Client: The target is RNA-3'-phosphate cyclase from Brocadia: MIQGVSAVSNLERIIAQRQQTQAKLNFLERNIPHEIGITEIPAAGKGTMMFLIGTFEQSQCCYFSLGAPRKRAETVADEACNQFFSFLETKGVIDEYLADQLIIPLALTKVTSHYVTPRITRHLLTNIEIVKLFLPVTVDVVGNLDEEGLVKIACPA

The starting minibinder is: SERQLMEIFRIFYEIANLGRGGEGEELAEMASKLFALVVLRLQRAKSEEEKQRILERAREIMEEIYRRVEELARRQ

Predicted starting complex, target first:
């Protein structure tokens, strides 16, 4: 299940509609259930964003992409969707991207979990910082940045 | 409320735009994961009191991330 938002600020709503339509086409082509909304943001500058949340049986992920001058709405949508499709191509092998994406779903369980990541990334450490601030969990990382490591997530009873 | 969630999204949106192409990209990733967590936690919340705690805490964290990104952008 994909939940998404096509957002626009100080640009025509049609740009957000094009982003939404393109994202829907990507998911329809692959027979993936989705709900994608449109939001107009009262922000200071011109811009767009395609934001996606993926919910699966035992994992969750999120991705976004930003608009830029001379960048097509369809490209913004494709960039966000392709990040999600790259996640699916892992075939269940834990790589550095899946390791990052497992933090949220495992933090929401009531059991202790651990796994090996082939690479400790700054994105992984950033995600861990957020989860620890928001949820009452303990997360231990053993290993060095850019190297193989162990992640342990414990949720207090 | 839906208004509070939209305001949190707006802050995330500004963080992402300020952080693009620089040191702020990690903070933008942090903001995106926080927003995803907020959405998912609100779906599981059992009471309006719990929902309000989630929203209030999320806004505090999102505003802190924004201040950090804003400071990084000023140094550039």
């Amino acid at each position: 299940m994909i939940q998404g938002v096509s957002a626009v600020s100080n640009l025509e709503r049609i740009i957000a509609q094009r982003q939404q339509t393109q994202a829907k086409l990507n998911f329809l082509e692959r027979n993936i259930p989705h709900e994608i909304g449109i939001t107009e943001i009262p922000a200071a500058g011109k811009g767009t964003m395609m934001f996606l949340i993926g919910t699966f049986e035992q994992s969750q992920c999120c991705y976004f992409s930003l608009g830029a001058p001379r960048k097509r709405a369809e490209t913004v949508a494709d960039e966000a969707c392709n990040q999600f499709f790259s996640f699916l191509e892992t075939k269940g092998v834990i790589d550095e991207y899946l390791a990052d994406q497992l933090i949220i779903p495992l933090a929401l369980t009531k059991v202790t979990s651990h796994y090996v990541t082939p690479r400790i990334t700054r994105h992984l450490l950033t995600n861990i910082e957020i989860v620890k601030l928001f949820l009452p969990v303990t997360v231990d990382v053993v290993g060095n940045l850019d190297e193989e490591g162990l992640v342990k997530i414990a949720c207090p009873a | 409320s839906e208004r509070q969630l939209m305001e949190i999204f707006r802050i995330f949106y500004e963080i992402a735009n300020l952080g693009r192409g620089g040191e702020g990209e990690e903070l933008a990733e942090m903001a995106s994961k926080l927003f995803a967590l907020v959405v998912l936690r609100l779906q599981r919340a059992k009471s309006e009191e719990e929902k309000q705690r989630i929203l209030e805490r999320a806004r505090e964290i999102m505003e802190e991330i924004y201040r950090r990104v804003e400071e990084l952008a000023r140094r550039q």

Where do they meet?

Consultant: The binder's first two helices cover a largely hydrophobic sheet, including target I41, M49, F51 and F64, while its second and third reach target helix residue F134. All structures and outcomes here are computed predictions, not measurements.

Client: The first trial makes R10N and K33R. Binder R10 touches target I41, and binder K33 forms a salt bridge with target D100. What happens?

Consultant: The modelled interaction gets stronger, making this the reference, the best design so far, on which further changes build. Both contacts persist, and R33 adds target C62, Q101 and I104. Arginine's broader end may help, though neither change is isolated.

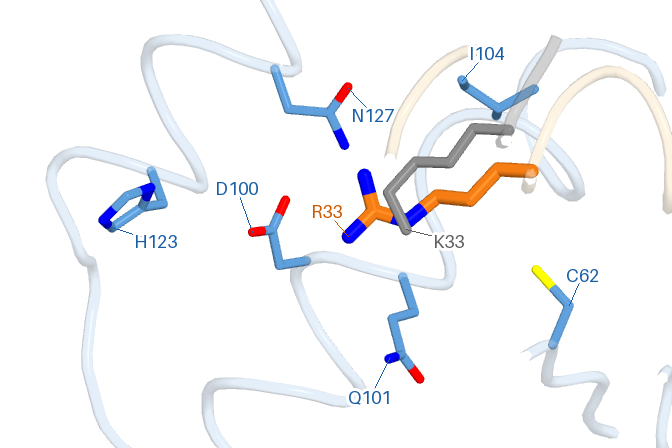
K33R, old side chain gray and new orange, with target C62, D100, Q101 and I104 in blue. In every panel, a dashed line is a polar contact in that particular model; the text counts only contacts that most of the models share.

Client: What about A28Y, R41T and I61W? A28 grazes target F64, R41 hydrogen-bonds to target L108's backbone, and I61 meets target F134.

Consultant: That ranks far lower, with no reliable placement on the target. The larger rings may crowd the interface.

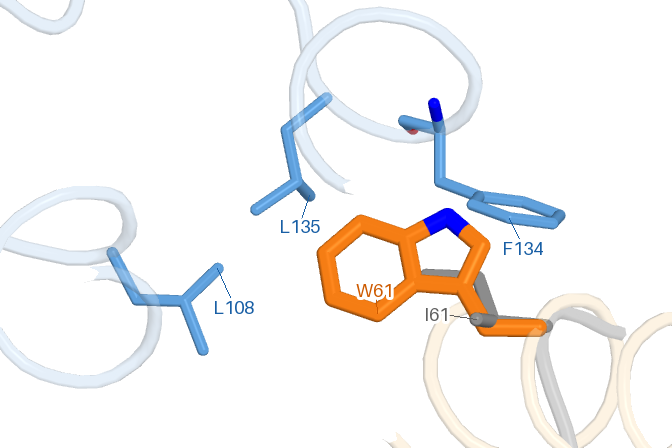
I61W overlaid on the reference pose, near target L108, F134 and L135.

Client: And F9L with S32N? F9 nestles among target V5, A7, I41, M49 and F51; S32 touches target F64.

Consultant: The pair comes out far behind in the prediction. The binding mode is uncertain, but leucine plausibly covers less of that broad hydrophobic patch.

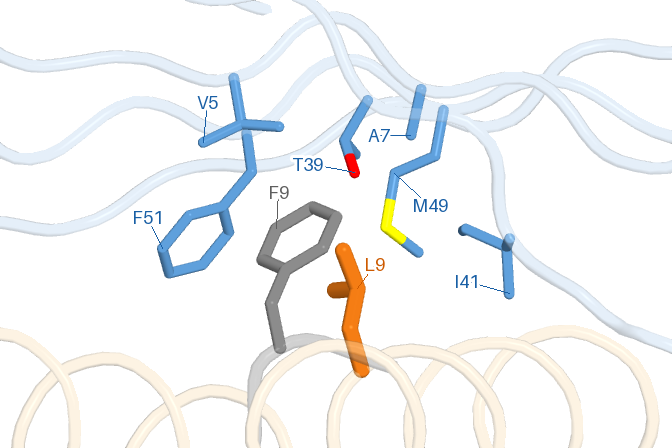
F9L with target V5, A7, I41, M49 and F51.

Client: Next come F12N and L34N. F12 lies against target M49, F51 and F64, while L34 brushes target I104 and L108.

Consultant: These are computed to be very unfavorable, leaving no dependable pose. Polar amides probably make poor partners for such greasy surfaces.

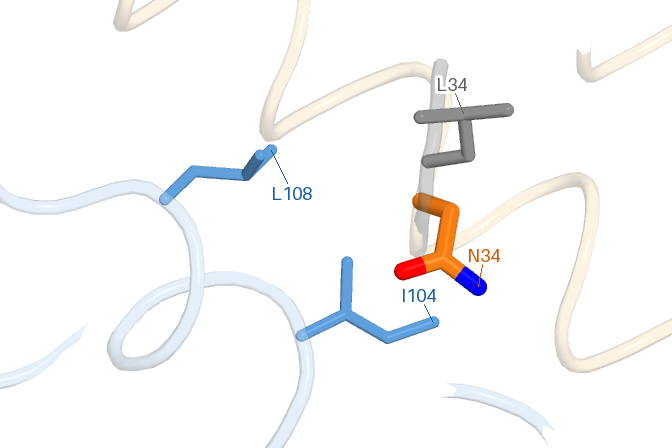
L34N overlaid on the reference pose, beside target I104 and L108.

Client: Suppose F12I accompanies R33I, replacing that same ring and the arginine paired with target D100?

Consultant: The modelled interaction gets much weaker, and its geometry is unresolved. Losing the aromatic surface, the salt bridge or both could be responsible.

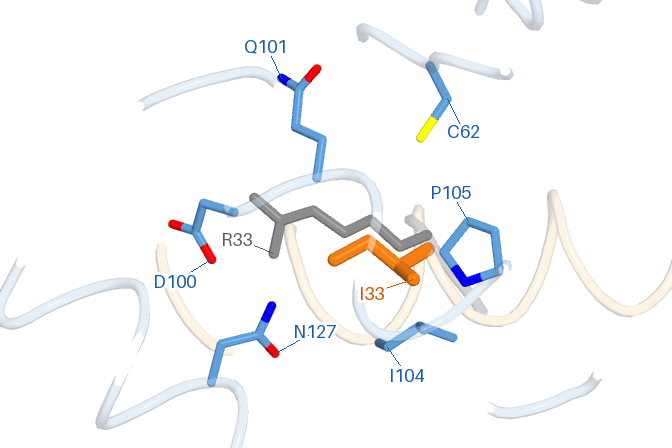
R33I overlaid on the reference pose, near target C62, D100 and Q101.

Client: How about L34F and R41Q, where L34 skims target I104 and L108, and R41 bonds to the latter's backbone?

Consultant: They rank about level, so the reference stays. Both new side chains meet target F134, perhaps trading old contacts for others of similar worth.

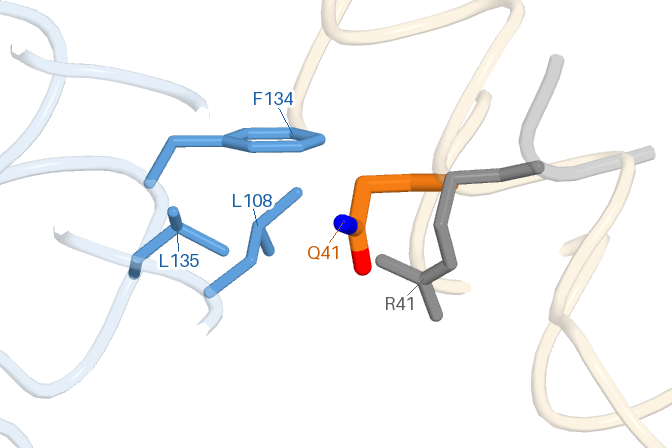
R41Q with target L108, F134 and L135.

Client: Now Y13T, L40V and E64L. Y13 touches target S9, I41 and M49 and bonds to the backbone of G47 and T48. L40 meets target I53, T55 and Q60, and E64 meets target F134.

Consultant: This falls far behind in the prediction, without a trustworthy pose. Threonine keeps a hydroxyl but is probably too short to reach tyrosine's partners.

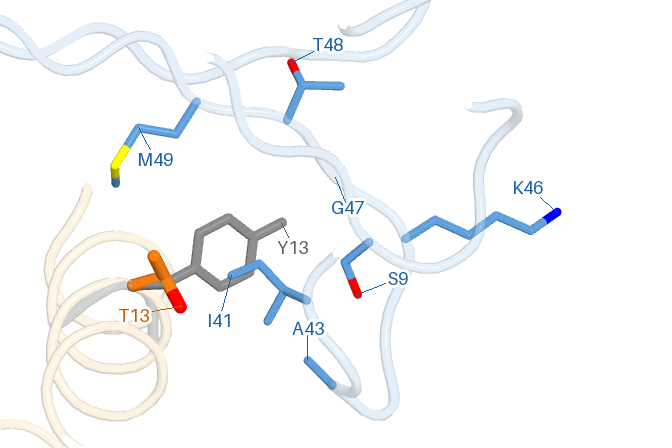
Y13T overlaid on the reference pose, near target S9, G47, T48 and M49.

Client: What of A28Q and E29L? A28 only grazes target F64, and E29 has no consistent partner.

Consultant: The variant ranks far lower and cannot be placed reliably. The sparse contacts don't explain why.

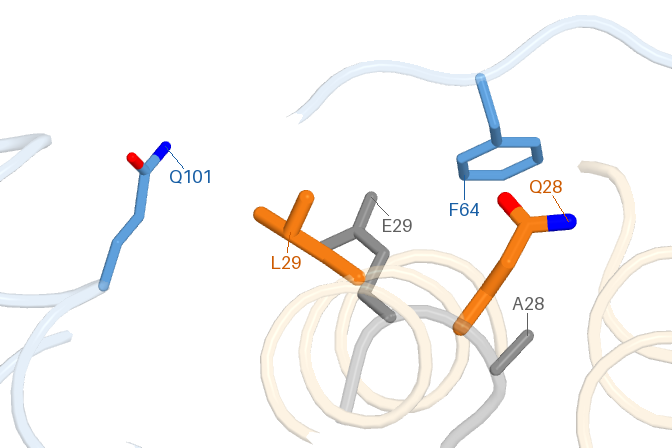
A28Q and E29L with target F64 and Q101.

Client: Another trial pairs R33I with L37H. R33 has its bridge to target D100, and L37 rests on target I104, P105 and L108.

Consultant: The prediction is essentially unchanged, and the reference stands. I33 keeps target C62 and Q101; H37 keeps target I104 and L108. The bridge seems dispensable here, which casts suspicion on F12I in the earlier pairing.

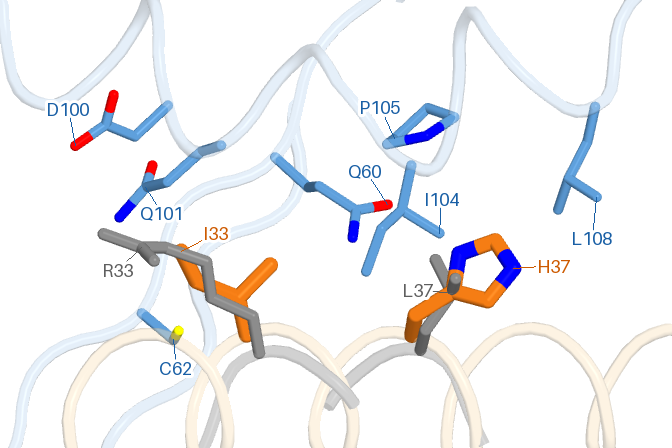
R33I and L37H with target C62, D100, Q101, I104 and L108.

Client: And E29M, F35E and L40D? E29 lacks a regular partner, F35 touches target F51, and L40 sits by target I53, T55 and Q60.

Consultant: They are computed to be strongly unfavorable, with no clear docking. Carboxylates are costly to strip of water, so they likely suit this mostly nonpolar surface poorly.

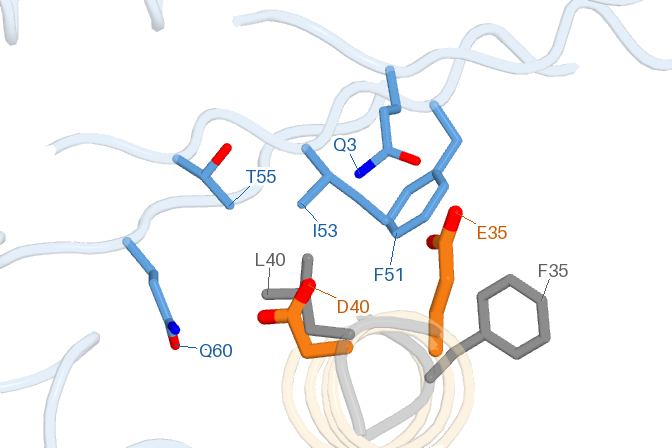
F35E and L40D overlaid on the reference pose, near target F51, I53 and Q60.

Client: Then N17H, E29Q and R41W. N17 brushes target L66, E29 remains unpartnered, and R41 bonds to target L108's backbone.

Consultant: The modelled interaction gets much stronger, and all three enter the reference. H17 lies against target L66 and bonds to T48's backbone, Q29 grazes target F64, and W41 meets target I104. Binder Y13 also gains hydrogen bonds to target S9. A firmer network around the first helix may explain it, but no single change can take the credit.

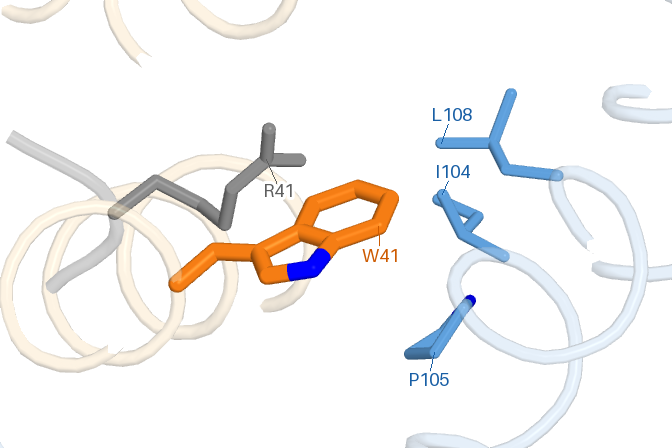
R41W with target I104, P105 and L108.

Client: What about Y13Q, R20V and R57M? Y13 sits in that network, R20 bonds from a loop to the target backbone at L66 and G67, and R57 touches target F134.

Consultant: That ranks far below the new reference, with its placement uncertain. Valine's side chain cannot donate hydrogen bonds, and glutamine lacks tyrosine's ring; either loss could matter.

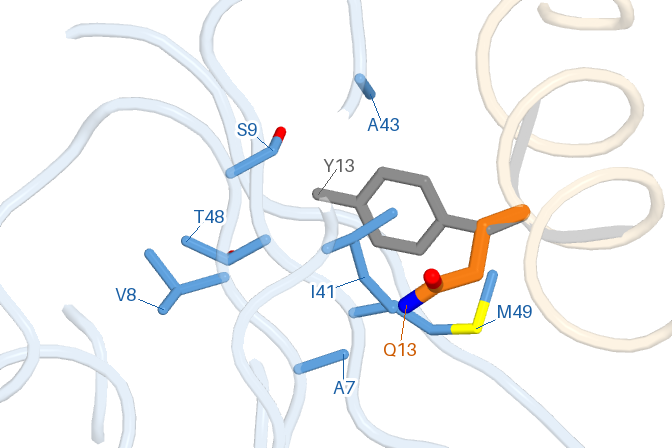
Y13Q overlaid on the reference pose, near target A7, S9, T48 and M49.

Client: And Y13Q with A16V and R57K instead? A16 sits against target F64 and L66.

Consultant: It comes out far behind in the prediction, again without a credible pose. Every variant lacking Y13 fares badly, suggesting it matters, although valine might also crowd alanine's spot.

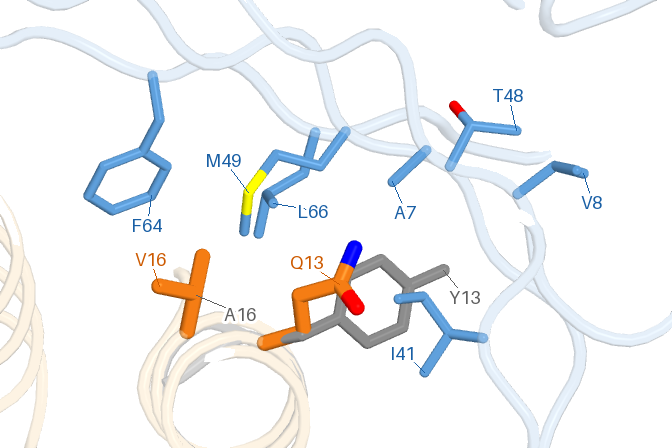
Y13Q and A16V overlaid on the reference pose, near target M49, F64 and L66.

Client: Next are M6Q, L40R and W41L. M6 skims target T39, L40 touches target Q60, and W41 meets target I104.

Consultant: This ranks higher and becomes the reference. Q6 hydrogen-bonds to target T39, R40 keeps target Q60 and bonds to E57's backbone, and L41 only brushes target L108. The added bonds at the edges plausibly outweigh any lost tryptophan packing.

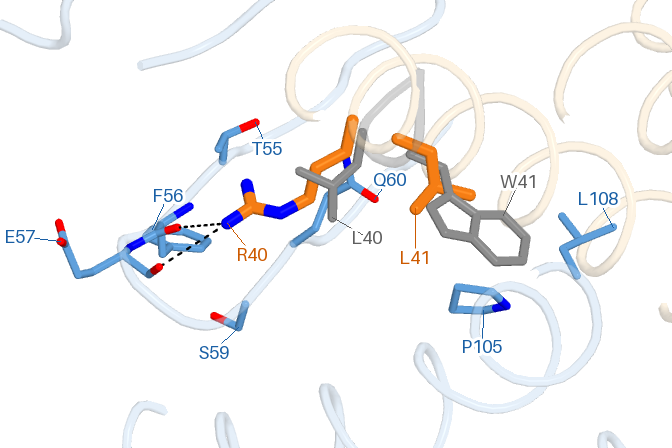
L40R and W41L with target E57, Q60 and L108.

Client: How do F9H, A28F and R44Y fare? F9 fills the patch around target I41 and F51, A28 grazes target F64, and R44 has no lasting contact.

Consultant: The modelled interaction gets far weaker, with no settled arrangement. Histidine may be too polar for that patch, and bulk at binder position 28 is again suspect.

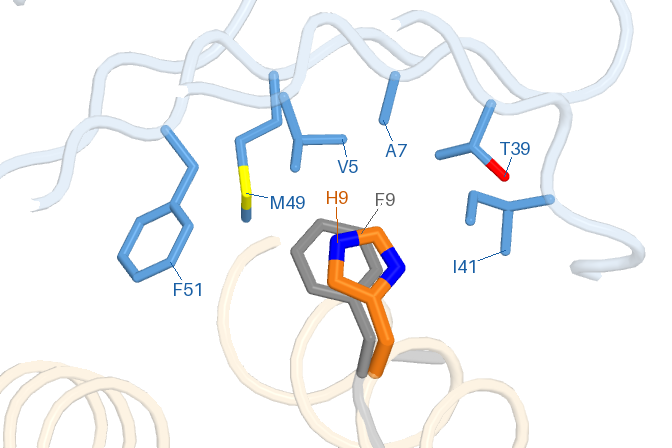
F9H overlaid on the reference pose, near target V5, I41, M49 and F51.

Client: And E14D with L37Y? E14 lightly contacts target A43, and L37 rests on target I104.

Consultant: It ranks about the same, so neither is kept. D14 still skims target A43, and Y37 bonds to target Q60 through its own backbone, suggesting the ring adds little.

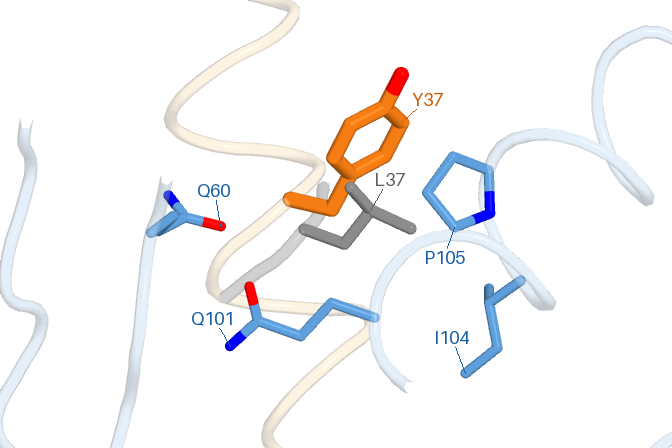
L37Y with target Q60, Q101, I104 and P105.

Client: What about A16N, A36S and L37W? A16 faces target F64 and L66, A36 tucks against target I53 and C62, and L37 meets target I104.

Consultant: The set is computed to be very unfavorable, and no reliable pose emerges. The alanine sites may be too snug for larger polar groups, or tryptophan may be too bulky.

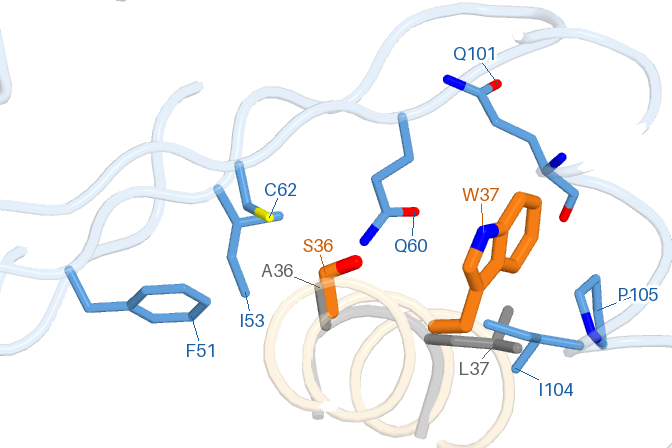
A36S and L37W with target I53, Q60, C62 and I104.

Client: Which design is best overall?

Consultant: The one carrying M6Q, R10N, N17H, E29Q, K33R, L40R and R41L relative to the start. It ranks far higher than the starting design, with a confidently predicted interface: SERQLQEIFNIFYEIAHLGRGGEGEELAQMASRLFALVVRLLQRAKSEEEKQRILERAREIMEEIYRRVEELARRQ

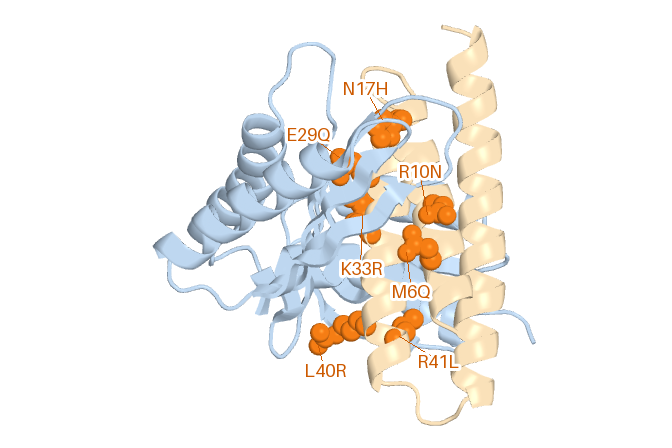
The final complex, target pale blue and binder pale orange, with side chains that differ from the start as orange spheres.

Client: So what does this target want from a binder?

Consultant: The predictions favor aromatic rings at binder F9, F12 and F35 over the hydrophobic sheet, and a tyrosine at 13 that both packs and hydrogen-bonds. They favor small side chains at binder 16 and 36, where the helices lie close to the sheet. Around that core they favor hydrogen-bonding groups: binder H17, R20 and R40 reach the target's backbone, and Q6 reaches target T39.

Binder positions 33, 34, 37 and 41 appear more adaptable. The predictions disfavor combinations that replace the core rings with smaller or polar groups, put acids at 35 and 40, or enlarge the alanines at 16, 28 and 36. Since the changes always come in groups, each of these preferences remains an inference.